Designing a minibinder against a Ponticaulis DUF3617 protein

The target was the DUF3617 domain-containing protein from Ponticaulis.

Target sequence: MRTGLLGALALVFSSTAAAQSISLTEGEWTHTRATAVHGDPEIETRTVCVTSDMSETDYTALAARFSEPLFCEPEGVTETETGASFTMNCGLGSMYRSGEGVINIQSAEAYTVEARARLNIPGSARIYSTITETATRTGDC

Starting binder sequence: HHHHHHNDEEQERKKQAKIKFLQELQEEYKFLQDFLKNNPGESKGIRKYIKQKLKQMKRVIKVLIYLIAQM

The two are predicted to dock like this:
Amino acid sequence: MRTGLLGALALVFSSTAAAQSISLTEGEWTHTRATAVHGDPEIETRTVCVTSDMSETDYTALAARFSEPLFCEPEGVTETETGASFTMNCGLGSMYRSGEGVINIQSAEAYTVEARARLNIPGSARIYSTITETATRTGDC
Amino acid sequence: HHHHHHNDEEQERKKQAKIKFLQELQEEYKFLQDFLKNNPGESKGIRKYIKQKLKQMKRVIKVLIYLIAQM
Repeated sequence: MRTGLLGALALVFSSTAAAQSISLTEGEWTHTRATAVHGDPEIETRTVCVTSDMSETDYTALAARFSEPLFCEPEGVTETETGASFTMNCGLGSMYRSGEGVINIQSAEAYTVEARARLNIPGSARIYSTITETATRTGDC
Repeated sequence: HHHHHHNDEEQERKKQAKIKFLQELQEEYKFLQDFLKNNPGESKGIRKYIKQKLKQMKRVIKVLIYLIAQM
């Protein structure tokens, strides 16, 4: 009766392979990104119109959107109770080597991403940039 | 000559690697900055990517200057 161990292993693989659909409310969304290395953060704000075609998404897509301005790609996405955690792998032209982040979904109208990424500096392995982003629906397009 | 002398040589190599990297970044930064100035008609997507890269390079340049100064 211990062949049920294989069933427990399948559950582990299920949790790592889950691509959960997320519904975000249509409208104008404001994204505020704070980036910090050894000091005060630099704040960037931008808006985007979320249409019906964009309102159904998933954690891999959210991680990819977060990673793109860093010239990084999400590599592993694992669902959590309130969102997902992910890692980033960064290309040869990126100022970063790698990173990790956590997406937290507050509602259909708000989420956050908290991440850190290692700077690609010769001879220094432990210098990180902290990157956080708040995304909120702030109106109609 | 012992571990301390070997460590001094390694630290100097690390410092020189950072200086070389800083010089390369400063050259690339100026090139991309000039590209944006000289090519205002370039596609919006390409200009956005270059602006994002310049922001990252500026942050790394600042950190690199600080690290070199501490060495």

All structures here were modeled, so every effect on binding is a prediction rather than a measurement.

1. Lys14Arg in the binder's first helix and Lys53Ala in its second together scored below the parent sequence, the best design so far and here the starting one. Lys53 had rested against the target's Phe71 and hydrogen-bonded to the backbone of its Gly93. Alanine still touched the ring but had no amine to make the bond. Arg14 lost a faint contact with target Gly123, while binder Leu64 gained one with target Ile121. The missing hydrogen bond was a plausible cause, though the edits were not separated. Neither was kept.

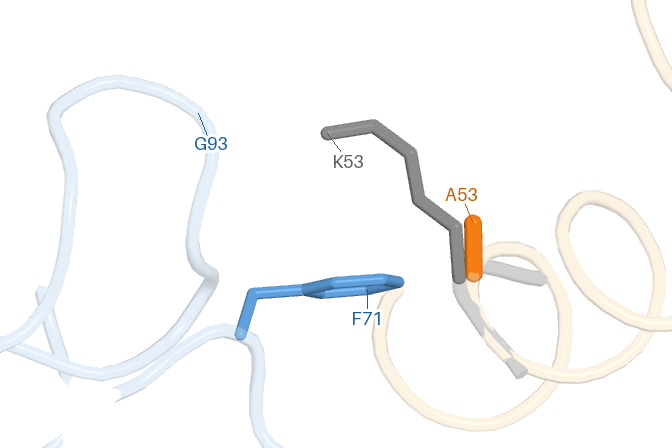
Lys53Ala beside target Phe71 and Gly93, with the old side chain in gray, the new one in orange and target residues in blue. In every panel, a dashed line is a polar contact in that particular model; the text counts only contacts that most of the models share.

2. Gln56Thr, in the second helix, scored below the parent sequence and was dropped. Glutamine had reached among the target's Leu70, Phe71, Met95 and Tyr96 and formed a hydrogen bond with the backbone of its Pro69. Threonine retained only the Met95 contact, probably because its short, branched side chain could not span the distance. Elsewhere, binder Lys62 gained a salt bridge to target Glu42, and binder Leu67 left target Ile121.

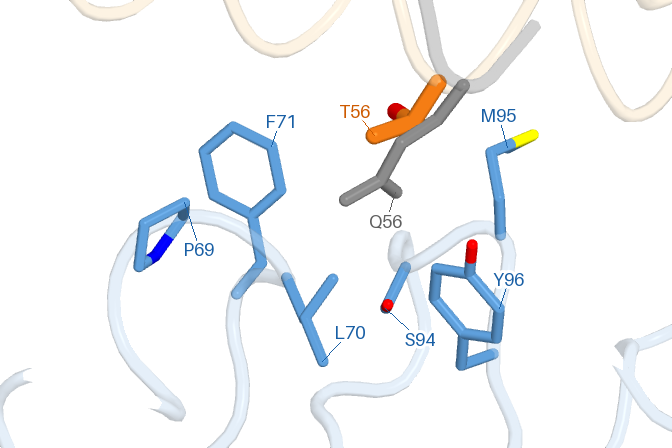
Gln56Thr with target Pro69, Leu70, Phe71, Met95 and Tyr96.

3. With Lys48Tyr and Lys62His, both in the second helix, the design scored about level with the parent sequence. Lys48 had lacked a stable partner, and the tyrosine only grazed the target's Glu68 and Pro69. His62 gave up the lysine's marginal contact with target Glu42. Little was made or broken at these peripheral positions, and the parent sequence stayed as it was.

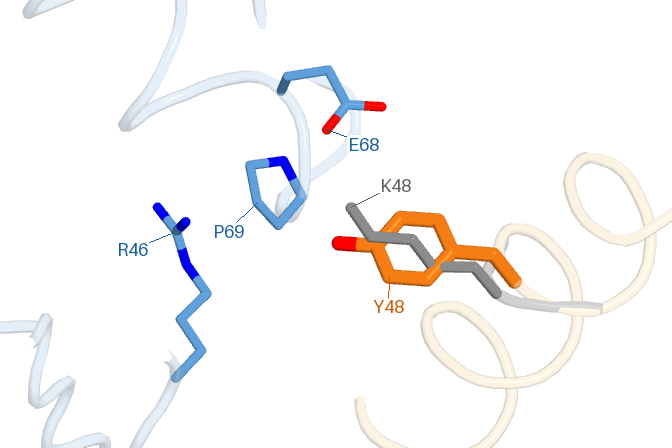
Lys48Tyr near target Arg46, Glu68 and Pro69.

4. The single edit Lys18Ala, in the first helix, scored far below the parent sequence and was discarded. The lysine had hydrogen-bonded to the target's Ser124 and to the backbone of its Pro122, which a methyl group cannot do. The variant could not be placed reliably on the target. At this stage, those bonds may have helped hold the first helix against the target's loop.

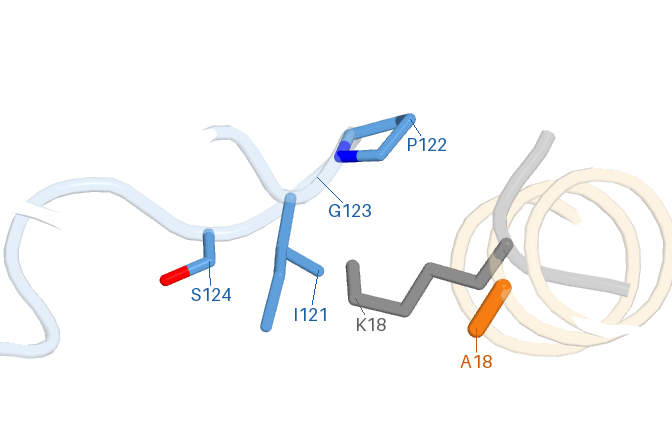
Lys18Ala beside target Ile121, Pro122, Gly123 and Ser124.

5. This step combined Leu25Ile in the first helix with Gln52Lys and Lys53Arg in the second, and it scored below the parent sequence. Leu25 had touched target Met95, Gln52 had lain against target Pro69 and Phe71, and Lys53 had linked target Phe71 and Gly93. Changes in branching, charge and bulk could each have disturbed this patch, but the variant's position was too uncertain to show which mattered. None was retained.

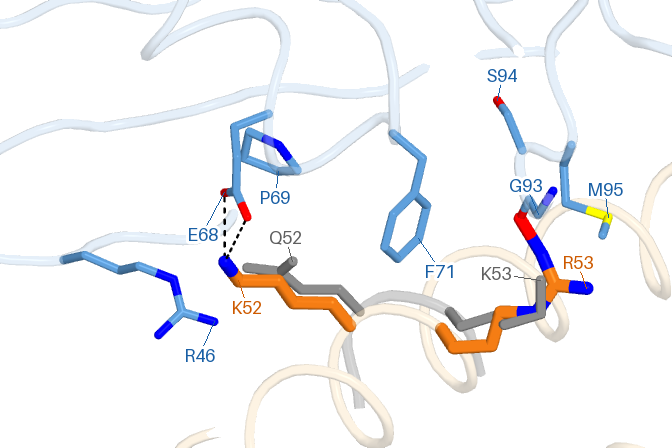
Lys53Arg and Gln52Lys near target Glu68, Pro69, Phe71 and Gly93.

6. Phe21His, in the first helix, scored far below the parent sequence and was set aside. The phenyl ring had lain against target Pro122, a common and favorable pairing. With histidine, no dependable binding arrangement emerged. The position was evidently sensitive, but there were no new contacts from which to learn why histidine suited it so poorly.

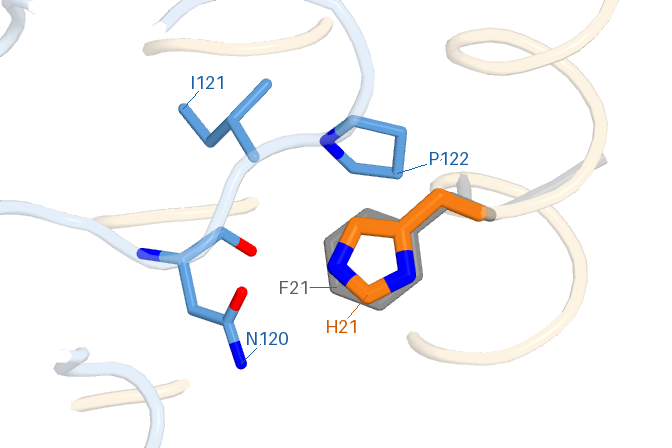
Phe21His, laid onto the parent sequence's pose, with target Asn120, Ile121 and Pro122.

7. A variant carrying Lys18Met in the first helix and Tyr49Ala and Leu67Thr in the second scored below the parent sequence. Methionine lacked the amine that had bonded to target Pro122 and Ser124, alanine removed a ring from beside target Phe71, and threonine offered less nonpolar surface to target Ile121. Any of these losses could have contributed, and the modeled complex was too uncertain to distinguish them. The edits were dropped.

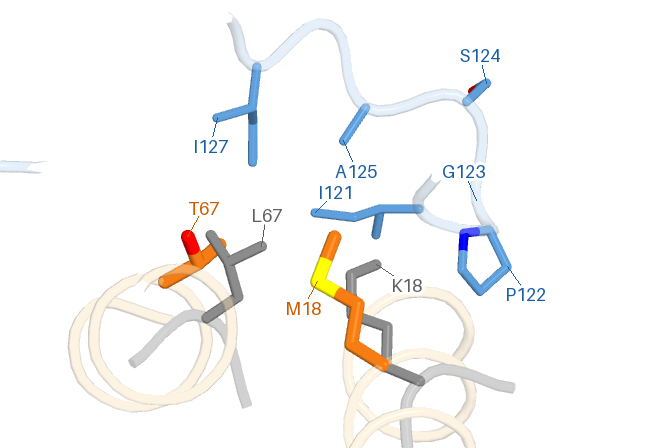
Lys18Met and Leu67Thr with target Ile121, Pro122, Ser124 and Ile127.

8. Phe21Tyr in the first helix and Tyr49Arg in the second scored above the parent sequence, and both were carried forward. Tyr21 preserved the ring contact with target Pro122. Arg49 still lay against target Phe71 and added a salt bridge to target Glu68. Arginine suits such a mixed site because it has a nonpolar stem and a charged tip. The bridge may have supplied the gain, but neither edit was tested alone. Contact with target Ile121 also passed from binder Leu67 to Leu64.

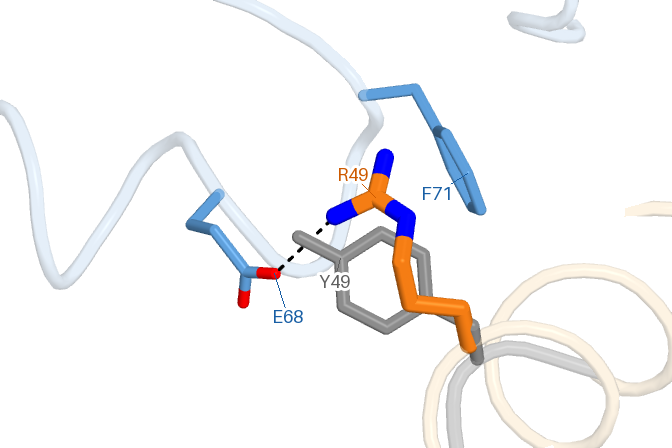
Tyr49Arg with target Glu68 and Phe71.

9. Tyr21Thr and Val60Glu, one in each helix, scored about the same as the new parent sequence and were not adopted. Thr21 still met target Pro122, and Glu60 still met target Met95, presumably through its methylene groups. Binder Arg59 replaced Met57 against that methionine, while binder Lys55 and Gln56 lost packing against target Glu44 and Tyr96, respectively. In this pairing, at least, position 21 did not require an aromatic ring, and position 60 tolerated a charge.

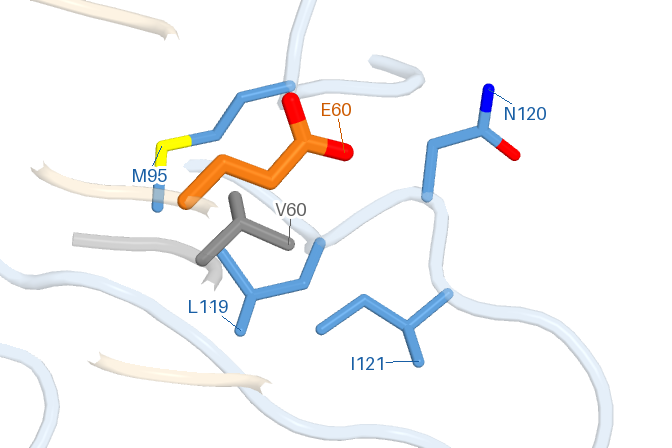
Val60Glu with target Met95, Leu119, Asn120 and Ile121.

10. Together, the second-helix edits Arg49Phe, Gln56Asp and Val63Ala scored far below the parent sequence and were rejected. Phe49 stayed against target Phe71 but could not form the Glu68 salt bridge. Gln56 had bonded to the target backbone at Pro69, Leu70 and Met95, whereas aspartate, shorter and lacking a donor group, merely touched Met95. Ala63 kept target Val37 but lost Leu119. In the first helix, Tyr21 gained a bond to the backbone of target Asn120, while Lys14 and Lys18 let go of target Gly123 and Ser124. The loss at position 56 echoed step 2, though its share of the effect was unknown.

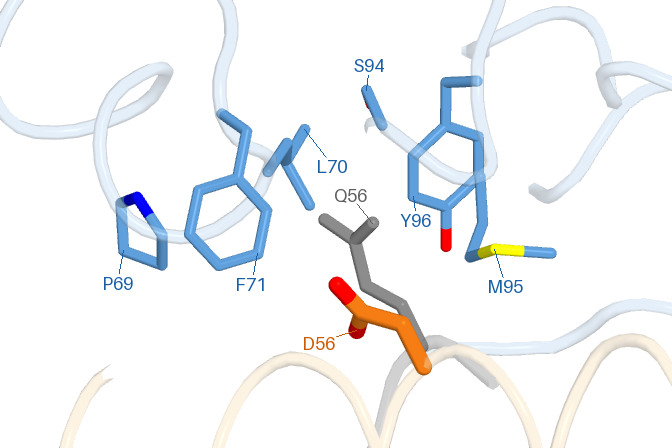
Gln56Asp with target Pro69, Leu70, Phe71, Met95 and Tyr96.

11. Lys51Arg, Met57Val and Arg59Thr, all in the second helix, scored above the parent sequence and became part of it. Position 51 had no lasting target partner before or after, and Val57 maintained the contact with target Met95. Thr59 exchanged the arginine's contact with target Thr35 and its salt bridges to Glu42 and Glu44 for packing against target Val37. Binder Lys58 took over the Glu42 bridge, and binder Val60 and Val63 replaced Leu64 against target Ile121. Binder Lys14 lost its contact with target Gly123, and Lys18 its bond to target Pro122. Smaller side chains may have let the helix settle better onto the nonpolar surface, but the credit belonged to the whole set.

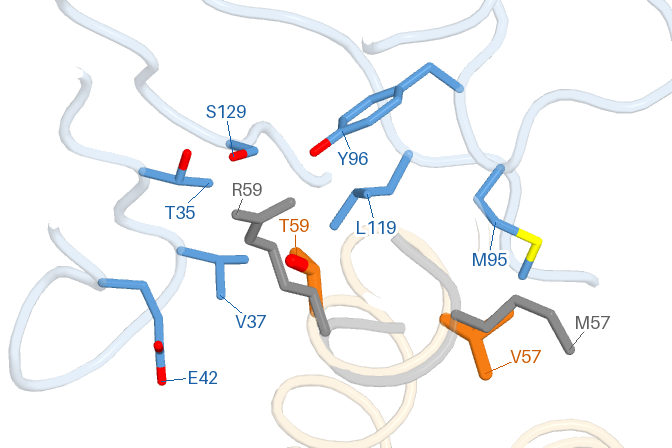
Arg59Thr and Met57Val with target Thr35, Val37, Glu42 and Met95.

12. After Arg49Val and Leu64Phe in the second helix, the design scored far below the parent sequence, which was left unchanged. Arg49 had rested on target Phe71, and Leu64 had only brushed target Ile121. The variant yielded no trustworthy complex. Valine may have been too short to reach the ring, or phenylalanine too bulky for its space, but both ideas remained conjecture.

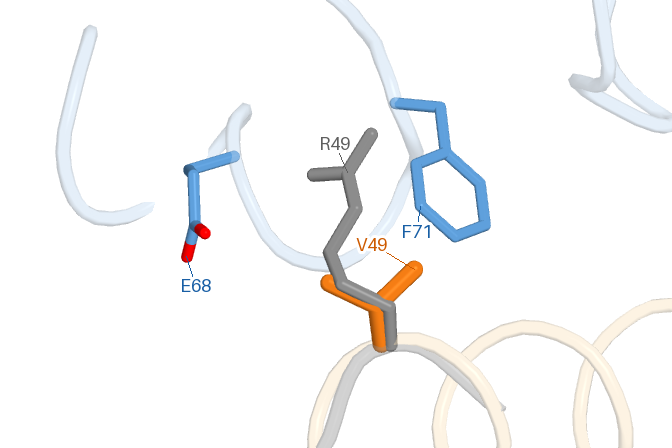
Arg49Val beside target Glu68 and Phe71.

13. The second-helix combination of Lys48Arg, Thr59Glu and Val60Leu scored far below the parent sequence and was not kept. Arg48 turned a faint contact with target Glu68 into a salt bridge, and Leu60 reached target Leu119 as well as Met95 and Ile121. However, Glu59 moved from target Val37 to Met95 and put a negative charge near target Glu42. Binder Gln52 lost its bond to target Glu68, and Gln56 lost its bond to target Pro69 and its packing against Leu70. Repulsion or added bulk may have displaced the helix, outweighing the new contacts.

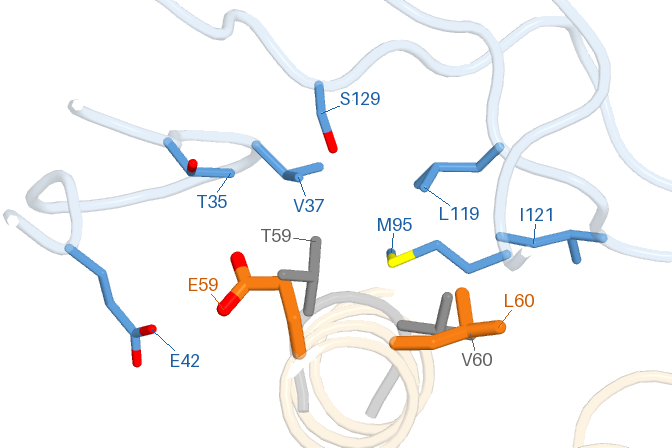
Val60Leu and Thr59Glu with target Val37, Glu42, Met95, Leu119 and Ile121.

14. Leu25Tyr in the first helix, joined by Gln52Asn and Lys58Arg in the second, scored below the parent sequence and was dropped along with them. Tyr25 still touched target Met95, and Arg58 preserved the bridge to target Glu42. Asn52 stayed against target Pro69 and Phe71 but lost the hydrogen bond to Glu68. Binder Gln56 also lost its bond to target Pro69, and Val57 separated from target Met95. These indirect losses might have reflected crowding by the larger tyrosine, though no edit was isolated.

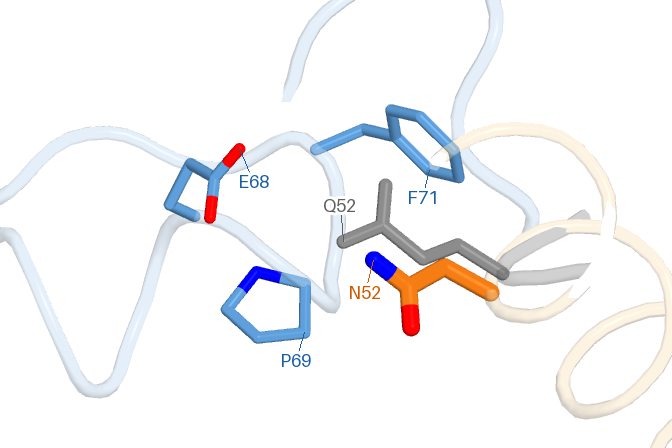
Gln52Asn with target Glu68, Pro69 and Phe71.

15. On its own, Gln52Asp in the second helix scored above the parent sequence and was carried forward. Aspartate kept the packing against target Pro69 and Phe71, but it replaced a hydrogen bond to target Glu68 with a close approach of two negative charges. That would ordinarily be unfavorable, so the contacts did not explain the gain. The result did suggest that losing the same bond had not been the main problem in step 14.

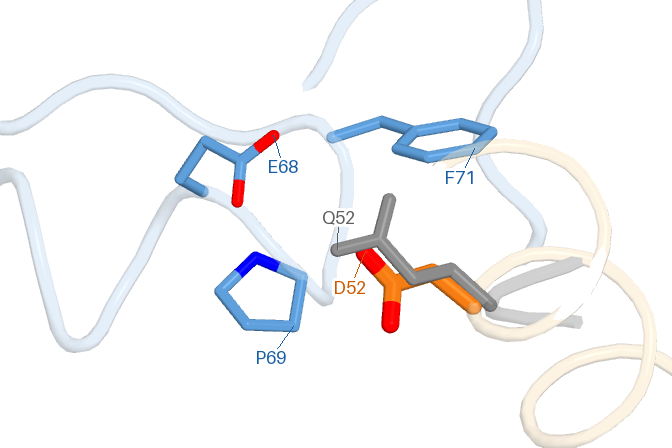
Gln52Asp with target Glu68, Pro69 and Phe71.

16. Tyr21Phe in the first helix, with Thr59Arg and Tyr66Glu in the second, gave a design that scored far below the parent sequence. Phe21 touched target Ile121 as well as Pro122. Where Thr59 had made only glancing contacts, arginine met target Thr35 and Val37 and bridged to Glu42 and Glu44. Binder Arg49 also regained its bridge to target Glu68. However, Glu66 lost most of the tyrosine's contact with target His38, and binder Val57 and Val63 parted from target Met95 and Ile127, respectively. Lost packing may have counted for more than added salt bridges. None of the edits was kept.

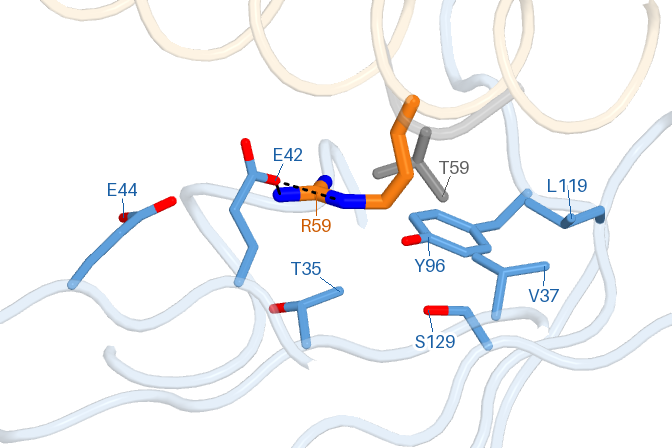
Thr59Arg with target Thr35, Val37, Glu42 and Glu44.

17. With Lys48Glu, Val57Glu and Val60Pro in its second helix, the binder scored far below the parent sequence, and the edits were discarded. Lys48 had formed a salt bridge with target Glu68, both valines had touched target Met95, and Val60 had also met target Ile121. The variant had no reliable placement. Charge reversal, a carboxylate facing a nonpolar surface and a helix-breaking proline were all plausible causes.

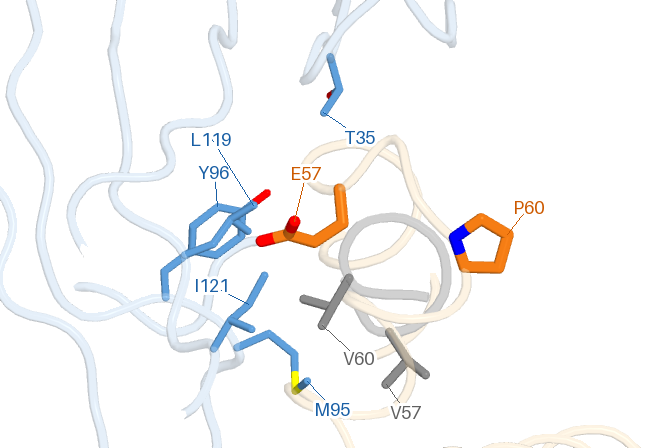
Val60Pro and Val57Glu, laid onto the parent sequence's pose, with target Met95, Tyr96, Leu119 and Ile121.

18. Leu67Val, near the end of the second helix, scored roughly even with the parent sequence and was not adopted. Leucine had rested against target Ile127, which the shorter valine scarcely reached. That contact at the edge of the interface apparently contributed little.

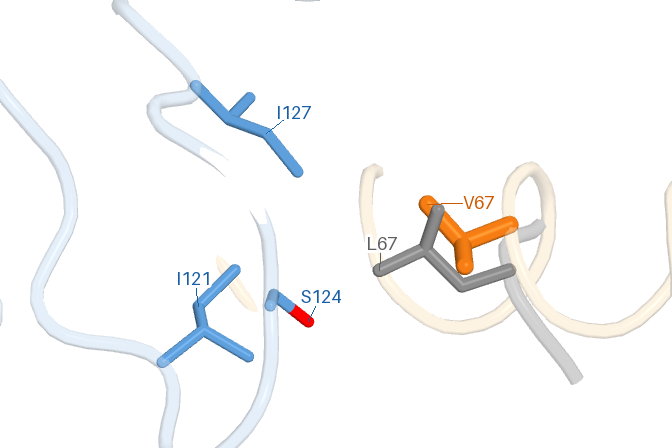
Leu67Val with target Ile121, Ser124 and Ile127.

The best design overall came from step 15 and carried Phe21Tyr, Tyr49Arg, Lys51Arg, Gln52Asp, Met57Val and Arg59Thr. It scored far above the starting sequence, and its interface was predicted with confidence.

Final binder sequence: HHHHHHNDEEQERKKQAKIKYLQELQEEYKFLQDFLKNNPGESKGIRKRIRDKLKQVKTVIKVLIYLIAQM

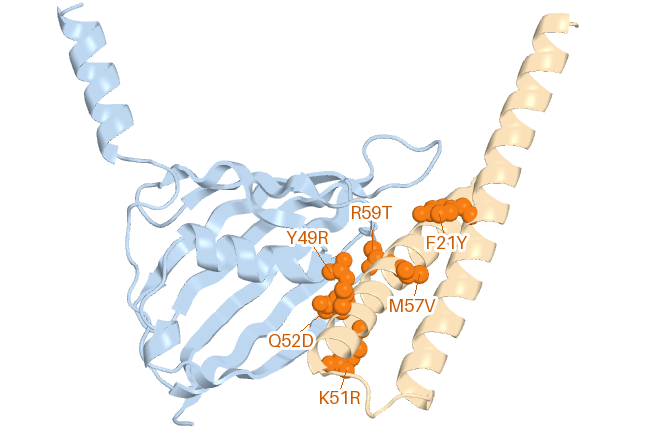
The whole final complex, with the target in pale blue, the binder in pale orange and side chains that differ from the start as orange spheres.

The predictions favored a binder whose second helix covered the target's nonpolar surface from Phe71 through Met95 to Ile121. At its center they favored Gln56, long enough to pack there and able to hydrogen-bond to the target backbone. Around it they favored valines at binder positions 57, 60 and 63, long basic side chains at 49 and 53 beside target Phe71, and, for unexplained reasons, aspartate at 52. Thr59 and Tyr66 belonged to the preferred set, though both were tested only in combinations. Binder lysines at 48, 55 and 62 paired with target glutamates. In the first helix, Tyr21 covered target Pro122 and Leu25 met target Met95.

The predictions most clearly disfavored shortening binder Gln56, placing histidine at 21, and trimming Lys18 to alanine, although that lysine was no longer a steady contact in the final model. On weaker evidence from combined edits, they also argued against glutamate at 59, proline within the second helix, and trading nonpolar packing for extra salt bridges.